# Fitting a nanobody to the helical face of a FlgN family protein

The site on this FlgN family protein from Lachnoclostridium poses a problem of mixed chemistry. Its helices present valines, isoleucine and phenylalanines close to lysines, glutamates and a glutamine. A binder has to cover the nonpolar surface while leaving the polar groups with water or a partner.

Target sequence: MEKNETIKTYLCALIISLEKKEQVLIKLISITKKQKIALEAQPPNLEEFKLEVSNKEVLIKEINELDIQFESLFHKVKAYVPDVATDYALEIKKMQEMVPRVVELGVTLRGLEQQNKMKLELISTTRAKEVVNVKKSSKSVAECYRAIHNLKDNKTWLDQKK

Starting nanobody (VHH): QLQLVESGGGLVQAGGSLRLSCTASGSTYDMGWFRQGPGKEREFVAYIGFFGGITYYADSVKGRFTISRDNAKNTLYLQMNSLKSEDTAVYYCAATKMFWSTNFVWGKGTRVTVSS

Folding the sequences together gives this model.
Amino acid sequence: MEKNETIKTYLCALIISLEKKEQVLIKLISITKKQKIALEAQPPNLEEFKLEVSNKEVLIKEINELDIQFESLFHKVKAYVPDVATDYALEIKKMQEMVPRVVELGVTLRGLEQQNKMKLELISTTRAKEVVNVKKSSKSVAECYRAIHNLKDNKTWLDQKK
Amino acid sequence: QLQLVESGGGLVQAGGSLRLSCTASGSTYDMGWFRQGPGKEREFVAYIGFFGGITYYADSVKGRFTISRDNAKNTLYLQMNSLKSEDTAVYYCAATKMFWSTNFVWGKGTRVTVSS
Repeated sequence: MEKNETIKTYLCALIISLEKKEQVLIKLISITKKQKIALEAQPPNLEEFKLEVSNKEVLIKEINELDIQFESLFHKVKAYVPDVATDYALEIKKMQEMVPRVVELGVTLRGLEQQNKMKLELISTTRAKEVVNVKKSSKSVAECYRAIHNLKDNKTWLDQKK
Repeated sequence: QLQLVESGGGLVQAGGSLRLSCTASGSTYDMGWFRQGPGKEREFVAYIGFFGGITYYADSVKGRFTISRDNAKNTLYLQMNSLKSEDTAVYYCAATKMFWSTNFVWGKGTRVTVSS
């Protein structure tokens, strides 16, 4: 009885963690689209781009915290879930529905960030002094996105388990 | 380190069939297929959960594609039938080391080209 209620509490916490990650990714996509519009302006609006960087840093930190919490909860339940899977079939189905949706959001965000990185580098070659000041005032785009998907460059992706 | 190796890609005529395989170097939990077409973002294709063989498909492939797995061989499959030119893409195997995790390990991909 007590262990079953504890397992249910952990499963509910895992669902909430996935729901929160989904919502943070939706917000990040929205902000990153605003940044894309700023970079496409004539002339590019680098001050508007910079304003969104700190908002994104907060959200990326939240995703990192959610991922740490998820791993902790997973280790608490992994030995028990196979034995009780039929008792929690609805919770398991809900989580399995959310996984591909959340992963696709993360893939979308990384694509948008790669587009913005390329645009900013192009602007850098034509407006070097102004773009350098923006980069000094905000953290590297690559640094902000490192933790979003656990999707790093090919080398980092292979090394994530050191 | 978990590594995923896709195979089975190639050139096929529209209306044809192709079967992709992905072999994992170690234990996996949830697995899936994604694809990236020319000039497009990588998109979800199919997912198979660790528990109960539960599967999900993108609407664009429902009824034509079937995901399956053989846990004894650490192998994931994608049977692709009634192929269309829109299915032309690099197909990526993806897997987790924790069930319900959204942090996937990715393969290097296998190219599928559907000619009209």

All structures here are computed, and every gain or loss in binding is a model's assessment of the interface rather than a measurement. Numbering runs sequentially along each chain and follows no antibody scheme. Each round changes the binder and compares it with the reference, the best design so far, which is initially the starting nanobody.

## Round 1: W100->L/T102->Y

Binder W100 lies against target L11, L14, V81, I92 and M95, while T102 hydrogen-bonds to target K21 and touches V99, V102 and V103. The variant is expected to be a much weaker binder. The model cannot place it reliably. Leucine may underfill one space or tyrosine overfill the other.

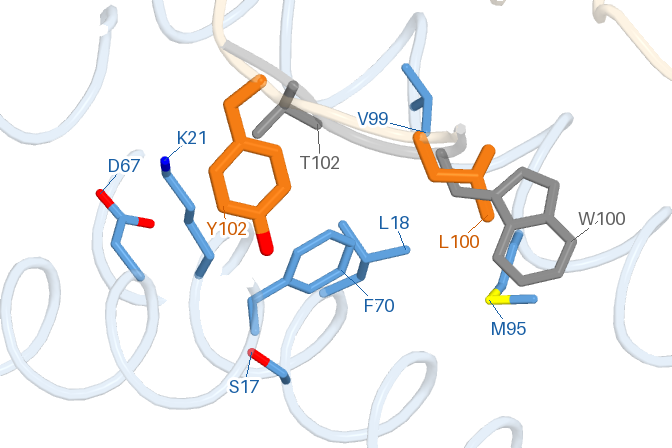
W100->L/T102->Y near target K21, F70, M95 and V99, with old side chains gray, new ones orange and target residues blue. In every panel, a dashed line is a polar contact in that particular model; a bond that most other predictions lack is treated as absent in the text.

## Round 2: G53->I/M98->R

Binder G53 has no consistent contact, and M98 rests on target E71 and F74. By the model, this pair is far less likely to bind. No dependable pose emerges. A branched side chain may strain a loop built around glycine, though its effect cannot be separated from the arginine's.

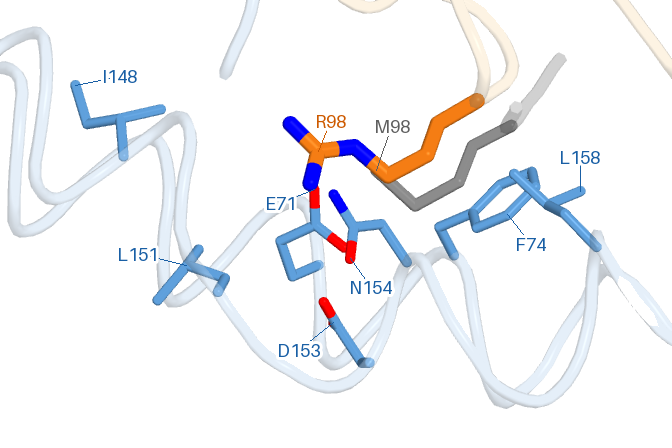
M98->R with target E71, F74 and surrounding residues.

## Round 3: M98->R/W100->F

Binder M98, beside target E71 and F74, now changes together with W100, which reaches target L11, L14, V81, I92 and M95. The result is expected to be a stronger binder and becomes the reference.

The pose shifts. R98 forms a salt bridge with target E71 and lies along F70 and F74, while F100 meets target I92, M95 and Q96. Binder F34, F51 and S101 gain target E104, V84 and F70, respectively. The smaller ring may let the loop settle differently, but neither change is isolated. Since R98 is accommodated here, I53 looks the likelier problem in round 2.

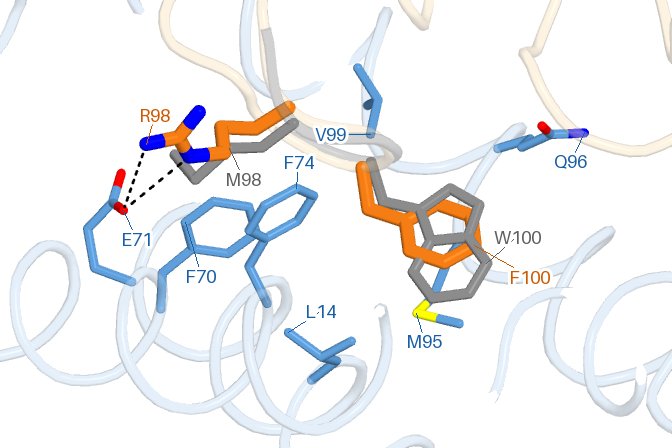
M98->R/W100->F among target F70, E71, F74, M95 and Q96.

## Round 4: F51->M/N103->R

Binder F51 covers target V81, V84, A85 and I92 and makes a backbone hydrogen bond to Q96. Binder N103 hydrogen-bonds to target K21. The model rates the variant much less likely to bind and finds no convincing placement. Methionine may cover the nonpolar patch less well than a ring, and arginine may be repelled by the lysine.

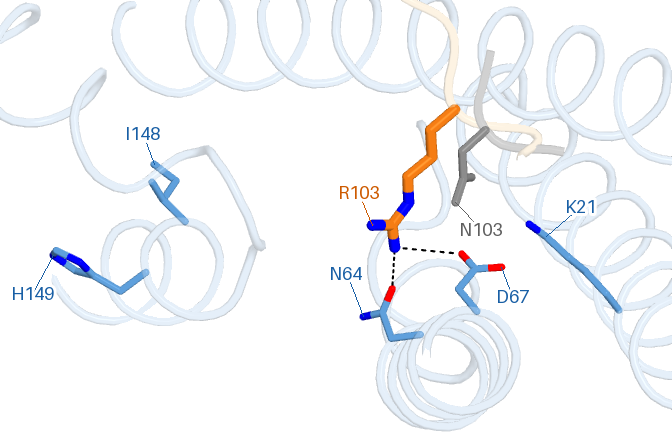
N103->R near target K21, N64 and D67.

## Round 5: Y47->F/F50->K

Binder Y47 sits over target Q96, V99 and P100, and F50 has a backbone hydrogen bond to target Q96. A far weaker binder is expected. F47 keeps V99 and P100 but loses Q96, and K50 finds no lasting partner. Binder Y29 also leaves target F74, and F51 leaves target V84 and A85. Loosening around Q96 plausibly unsettles the neighboring loops.

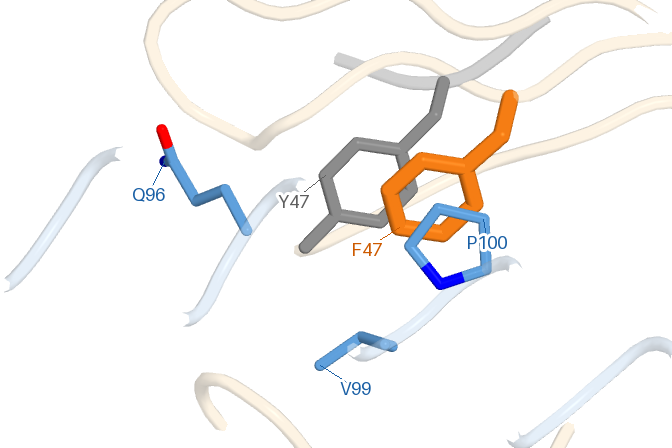
Y47->F beside target Q96, V99 and P100.

## Round 6: Y47->W

The same binder tyrosine, on target Q96, V99 and P100, changes alone. This variant is expected to be a weaker binder. W47 trades Q96 for target V103. Some nonpolar contacts appear elsewhere, but binder F44 loses its backbone hydrogen bond to target E104. The larger ring seems to gain coverage at the expense of polar fit.

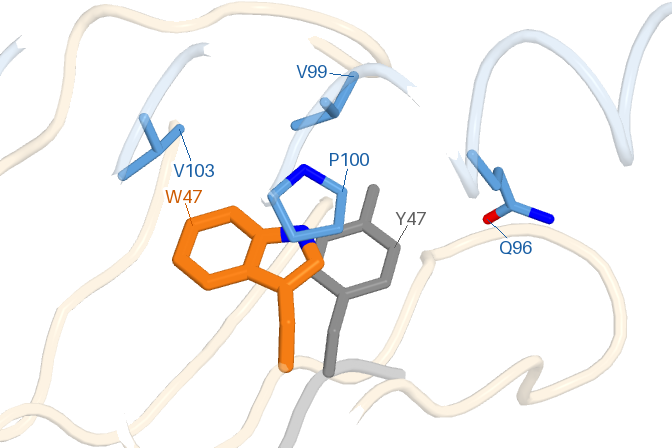
Y47->W with target Q96, V99, P100 and V103.

## Round 7: G49->L/N103->Q

Binder G49 only grazes target Q96, and N103 hydrogen-bonds to target K21. Binding is far less likely, by the model. In a shifted pose, L49 presses against Q96, Q103 bonds to target D67 instead of K21, and binder F44 loses target P100 and its backbone bond to E104. Added bulk at either position may push the nanobody out of register.

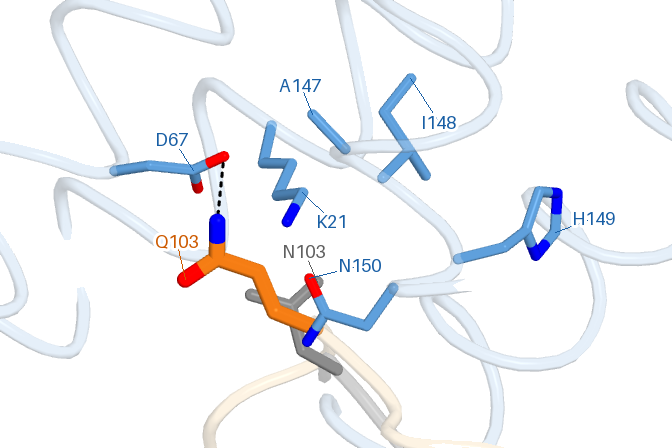
N103->Q near target K21, D67 and I148.

## Round 8: Y29->W

Binder Y29 leans on target F74. With tryptophan, the design is expected to be a much weaker binder. W29 still meets F74, but binder F34 loses target E104, and Y56 loses its packing against target Q96 and E97. Making room for the larger ring may disturb distant parts of the interface.

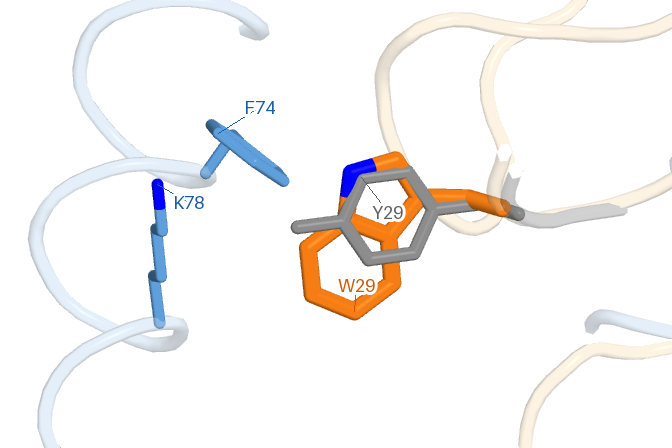
Y29->W beside target F74 and K78.

## Round 9: Y56->K

Binder Y56 hydrogen-bonds to the backbone of target K93 and lies across Q96 and E97. The variant is about as likely to bind, by the model, so the reference keeps tyrosine. K56 touches target E97 and P100, and binder N103 gains a hydrogen bond to target D67. These new contacts may offset the lost ones.

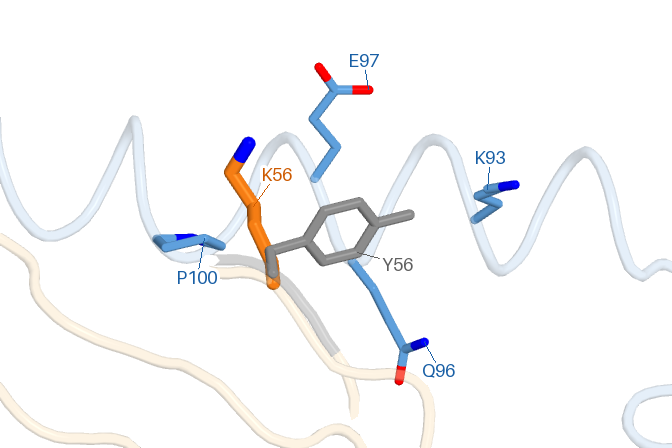
Y56->K among target K93, Q96, E97 and P100.

## Round 10: D30->N/F104->R

Binder D30 has only marginal contact with target Q96, whereas F104 covers target V99 and V103. The pair is expected to make a far weaker binder. Its placement is uncertain. Putting a charge against the valines is the likelier cause, although N30 is not tested separately.

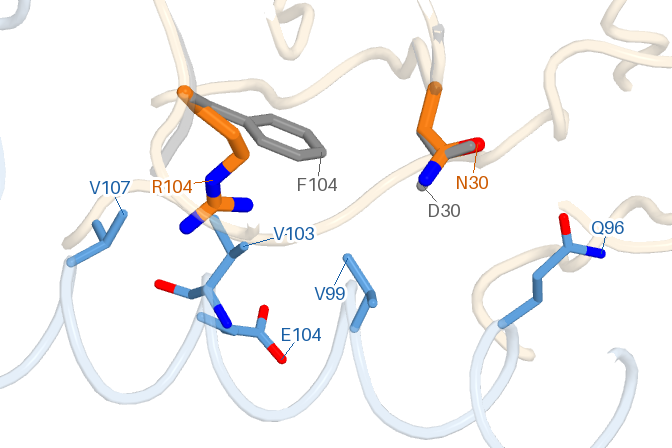
D30->N/F104->R laid onto the earlier design's pose, near target Q96, V99 and V103.

## Round 11: I54->R

Binder I54 brushes target I92 and Q96. By the model, the variant is more likely to bind, and it becomes the reference. R54 makes only glancing contact with target A89, I92 and Q96, and binder Y29 loses target F74. The contacts do not explain the gain, though arginine may suit a partly exposed position better than isoleucine.

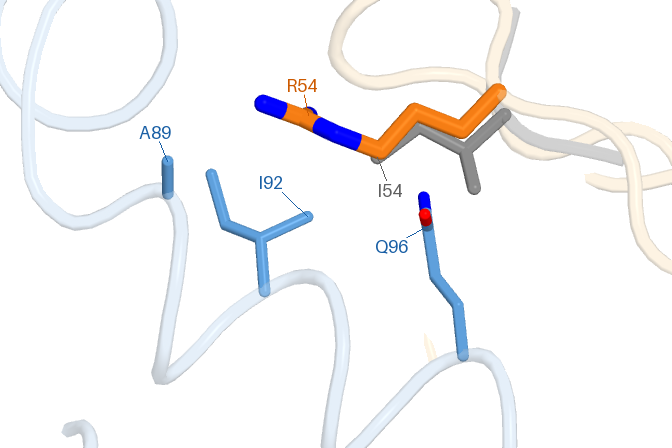
I54->R near target A89, I92 and Q96.

## Round 12: Y47->A/F50->Y

Binder Y47 still covers target Q96, V99 and P100, and F50 now rests on target V81. A weaker binder is expected. A47 makes no regular contact, Y50 scarcely reaches V81, and binder F51 loses its backbone bond to Q96. Removing the ring at 47 probably leaves a gap, and the added hydroxyl at 50 may sit poorly beside valine.

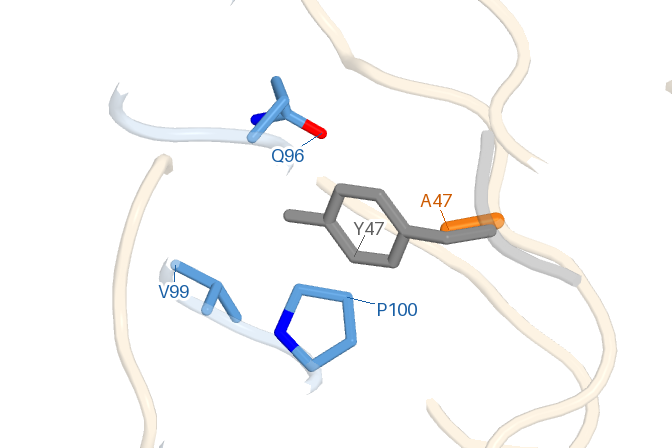
Y47->A with target Q96, V99 and P100.

## Round 13: Y56->L/F99->P

Binder Y56 hydrogen-bonds to target Q96 and touches E97, while F99 spans target F74, V77, K78 and V81. The model finds this variant less likely to bind. L56 meets target E97 and P100 without a hydrogen bond, and P99 keeps only F74. Because position 56 tolerates lysine in round 9, the lost ring at 99 is the stronger suspect.

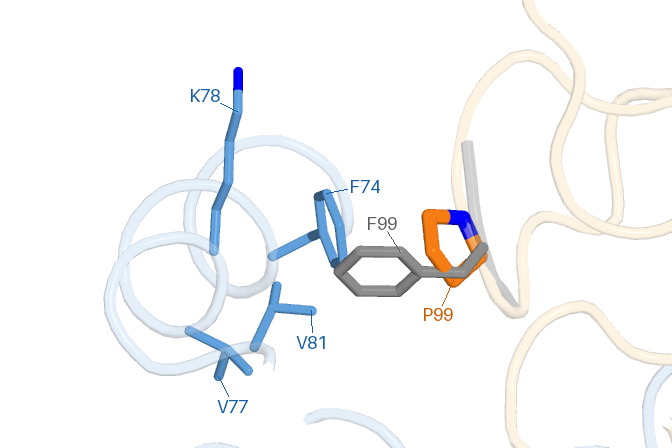
F99->P beside target F74, V77, K78 and V81.

## Round 14: R98->H/V105->H

Binder R98 pairs with target E71 and lies along F70 and F74, while V105 has no persistent contact. This design is expected to be a much weaker binder. H98 retains only F74, and H105 stays unengaged. Histidine probably lacks the reach to span this patch, though an indirect effect from 105 is possible.

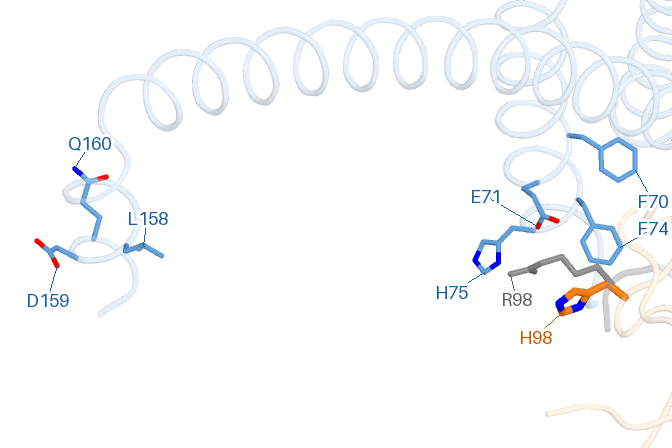
R98->H near target F70, E71, F74 and H75.

## Round 15: T102->L/N103->Y

Binder T102 hydrogen-bonds to target K21 and nestles against V99, V102 and V103. Binder N103 here only skims target K21, D67 and I148. By the model, binding becomes far less likely, and no trustworthy pose remains. Leucine cannot supply threonine's hydroxyl, and both larger side chains may crowd the lysine.

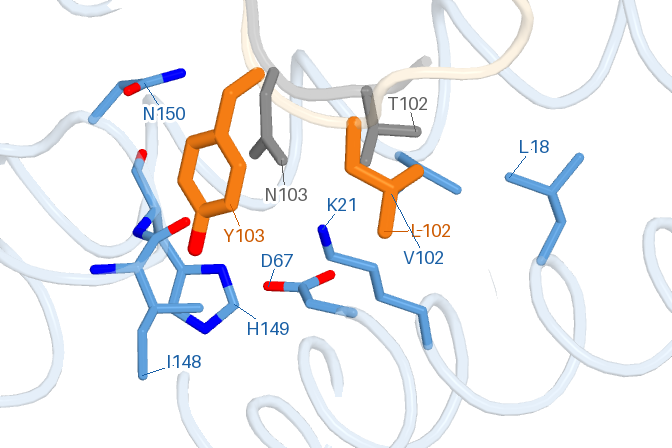
T102->L/N103->Y laid onto the earlier design's pose, near target L18, K21, D67 and V102.

## Round 16: F99->L

Binder F99, stretched across target F74, V77, K78 and V81, changes alone. The expectation is a much weaker binder. L99 holds only F74. Despite some gains elsewhere, binder F50 loses target V81 and R98 loses target F70. As with proline, nonpolar character alone appears insufficient without the ring's breadth. The contacts do not explain why this drop exceeds that of round 13.

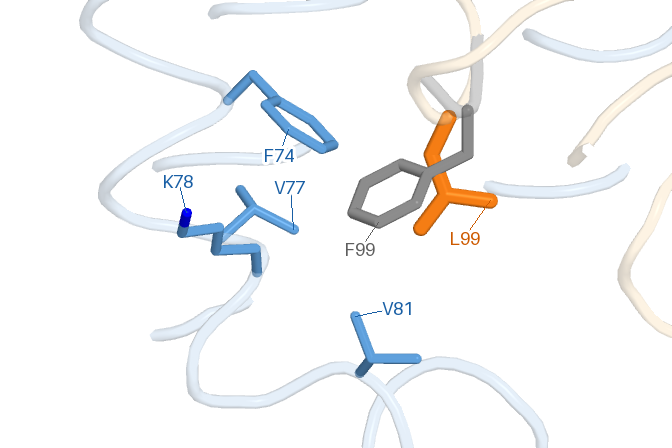
F99->L with target F74, V77, K78 and V81.

## Round 17: R98->M/V105->N

Binder R98 holds its salt bridge to target E71 and touches F70 and F74, while V105 has no regular partner. The variant is expected to be a stronger binder and becomes the reference.

M98 contacts F70, E71 and F74, and N105 remains unengaged. Binder Y29 regains target F74, F100 reaches target F70, and N103 hydrogen-bonds to target D67. Taken with round 14, this suggests that length and flexibility matter more than charge at 98, although N105 may contribute indirectly.

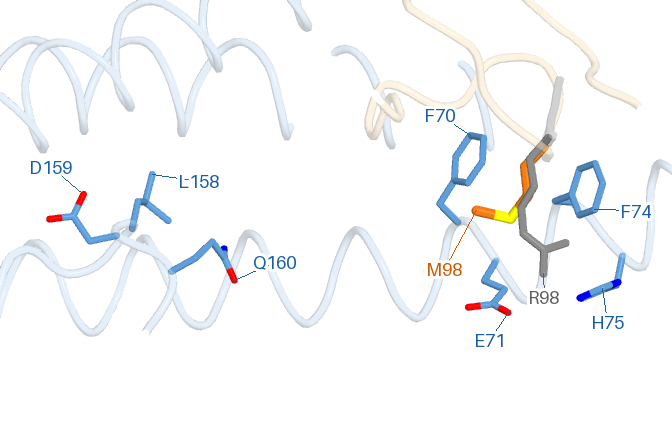
R98->M among target F70, E71, F74 and H75.

## The best design: I54->R/W100->F/V105->N

The round 17 variant ranks highest: QLQLVESGGGLVQAGGSLRLSCTASGSTYDMGWFRQGPGKEREFVAYIGFFGGRTYYADSVKGRFTISRDNAKNTLYLQMNSLKSEDTAVYYCAATKMFFSTNFNWGKGTRVTVSS

It is expected to be a much stronger binder than the start, and its interface is predicted with confidence. Position 98 ends as the methionine of the starting sequence.

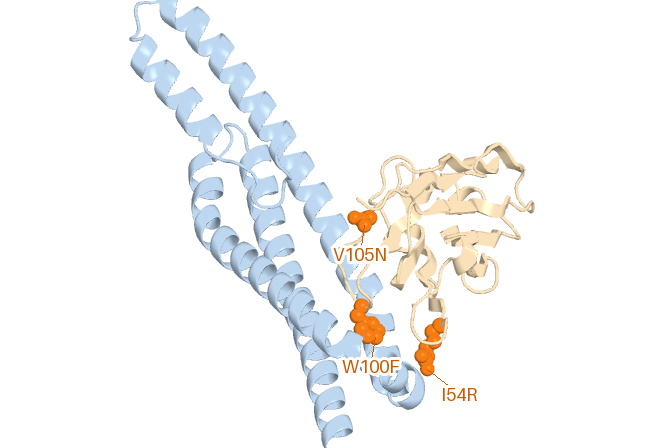
The whole final complex, with the target pale blue, the binder pale orange and side chains that differ from the start as orange spheres.

## What this target wants from a binder

The predictions favor broad aromatic coverage of the target's nonpolar surface. Binder F99 spans target F74, V77, K78 and V81, and even leucine substitutes poorly. Binder F51 covers target V81, V84, A85 and I92, while F100 meets target F70, I92, M95 and Q96. Binder F104 and W106 extend the coverage over target V99, V103 and V107. At binder 98, a long, flexible side chain appears to suit target F70, E71 and F74, with no salt bridge required.

Around the polar groups, the favored design keeps small hydrogen-bonding residues, binder T102 and N103, beside target K21 and D67. It also keeps backbone bonds from binder F51 and F44 to target Q96 and E104. There is room for charge or polarity at binder 54, 56 and 105: arginine is favored at 54, lysine is tolerated at 56, and asparagine is accommodated at 105.

The predictions argue against enlarging binder Y29 or Y47 to tryptophan and against removing the ring at 99. With less certainty, since the evidence comes from paired changes, they also disfavor bulk at binder G49, G53, T102 and N103, histidine at 98, and positive charge at 50, 103 or 104.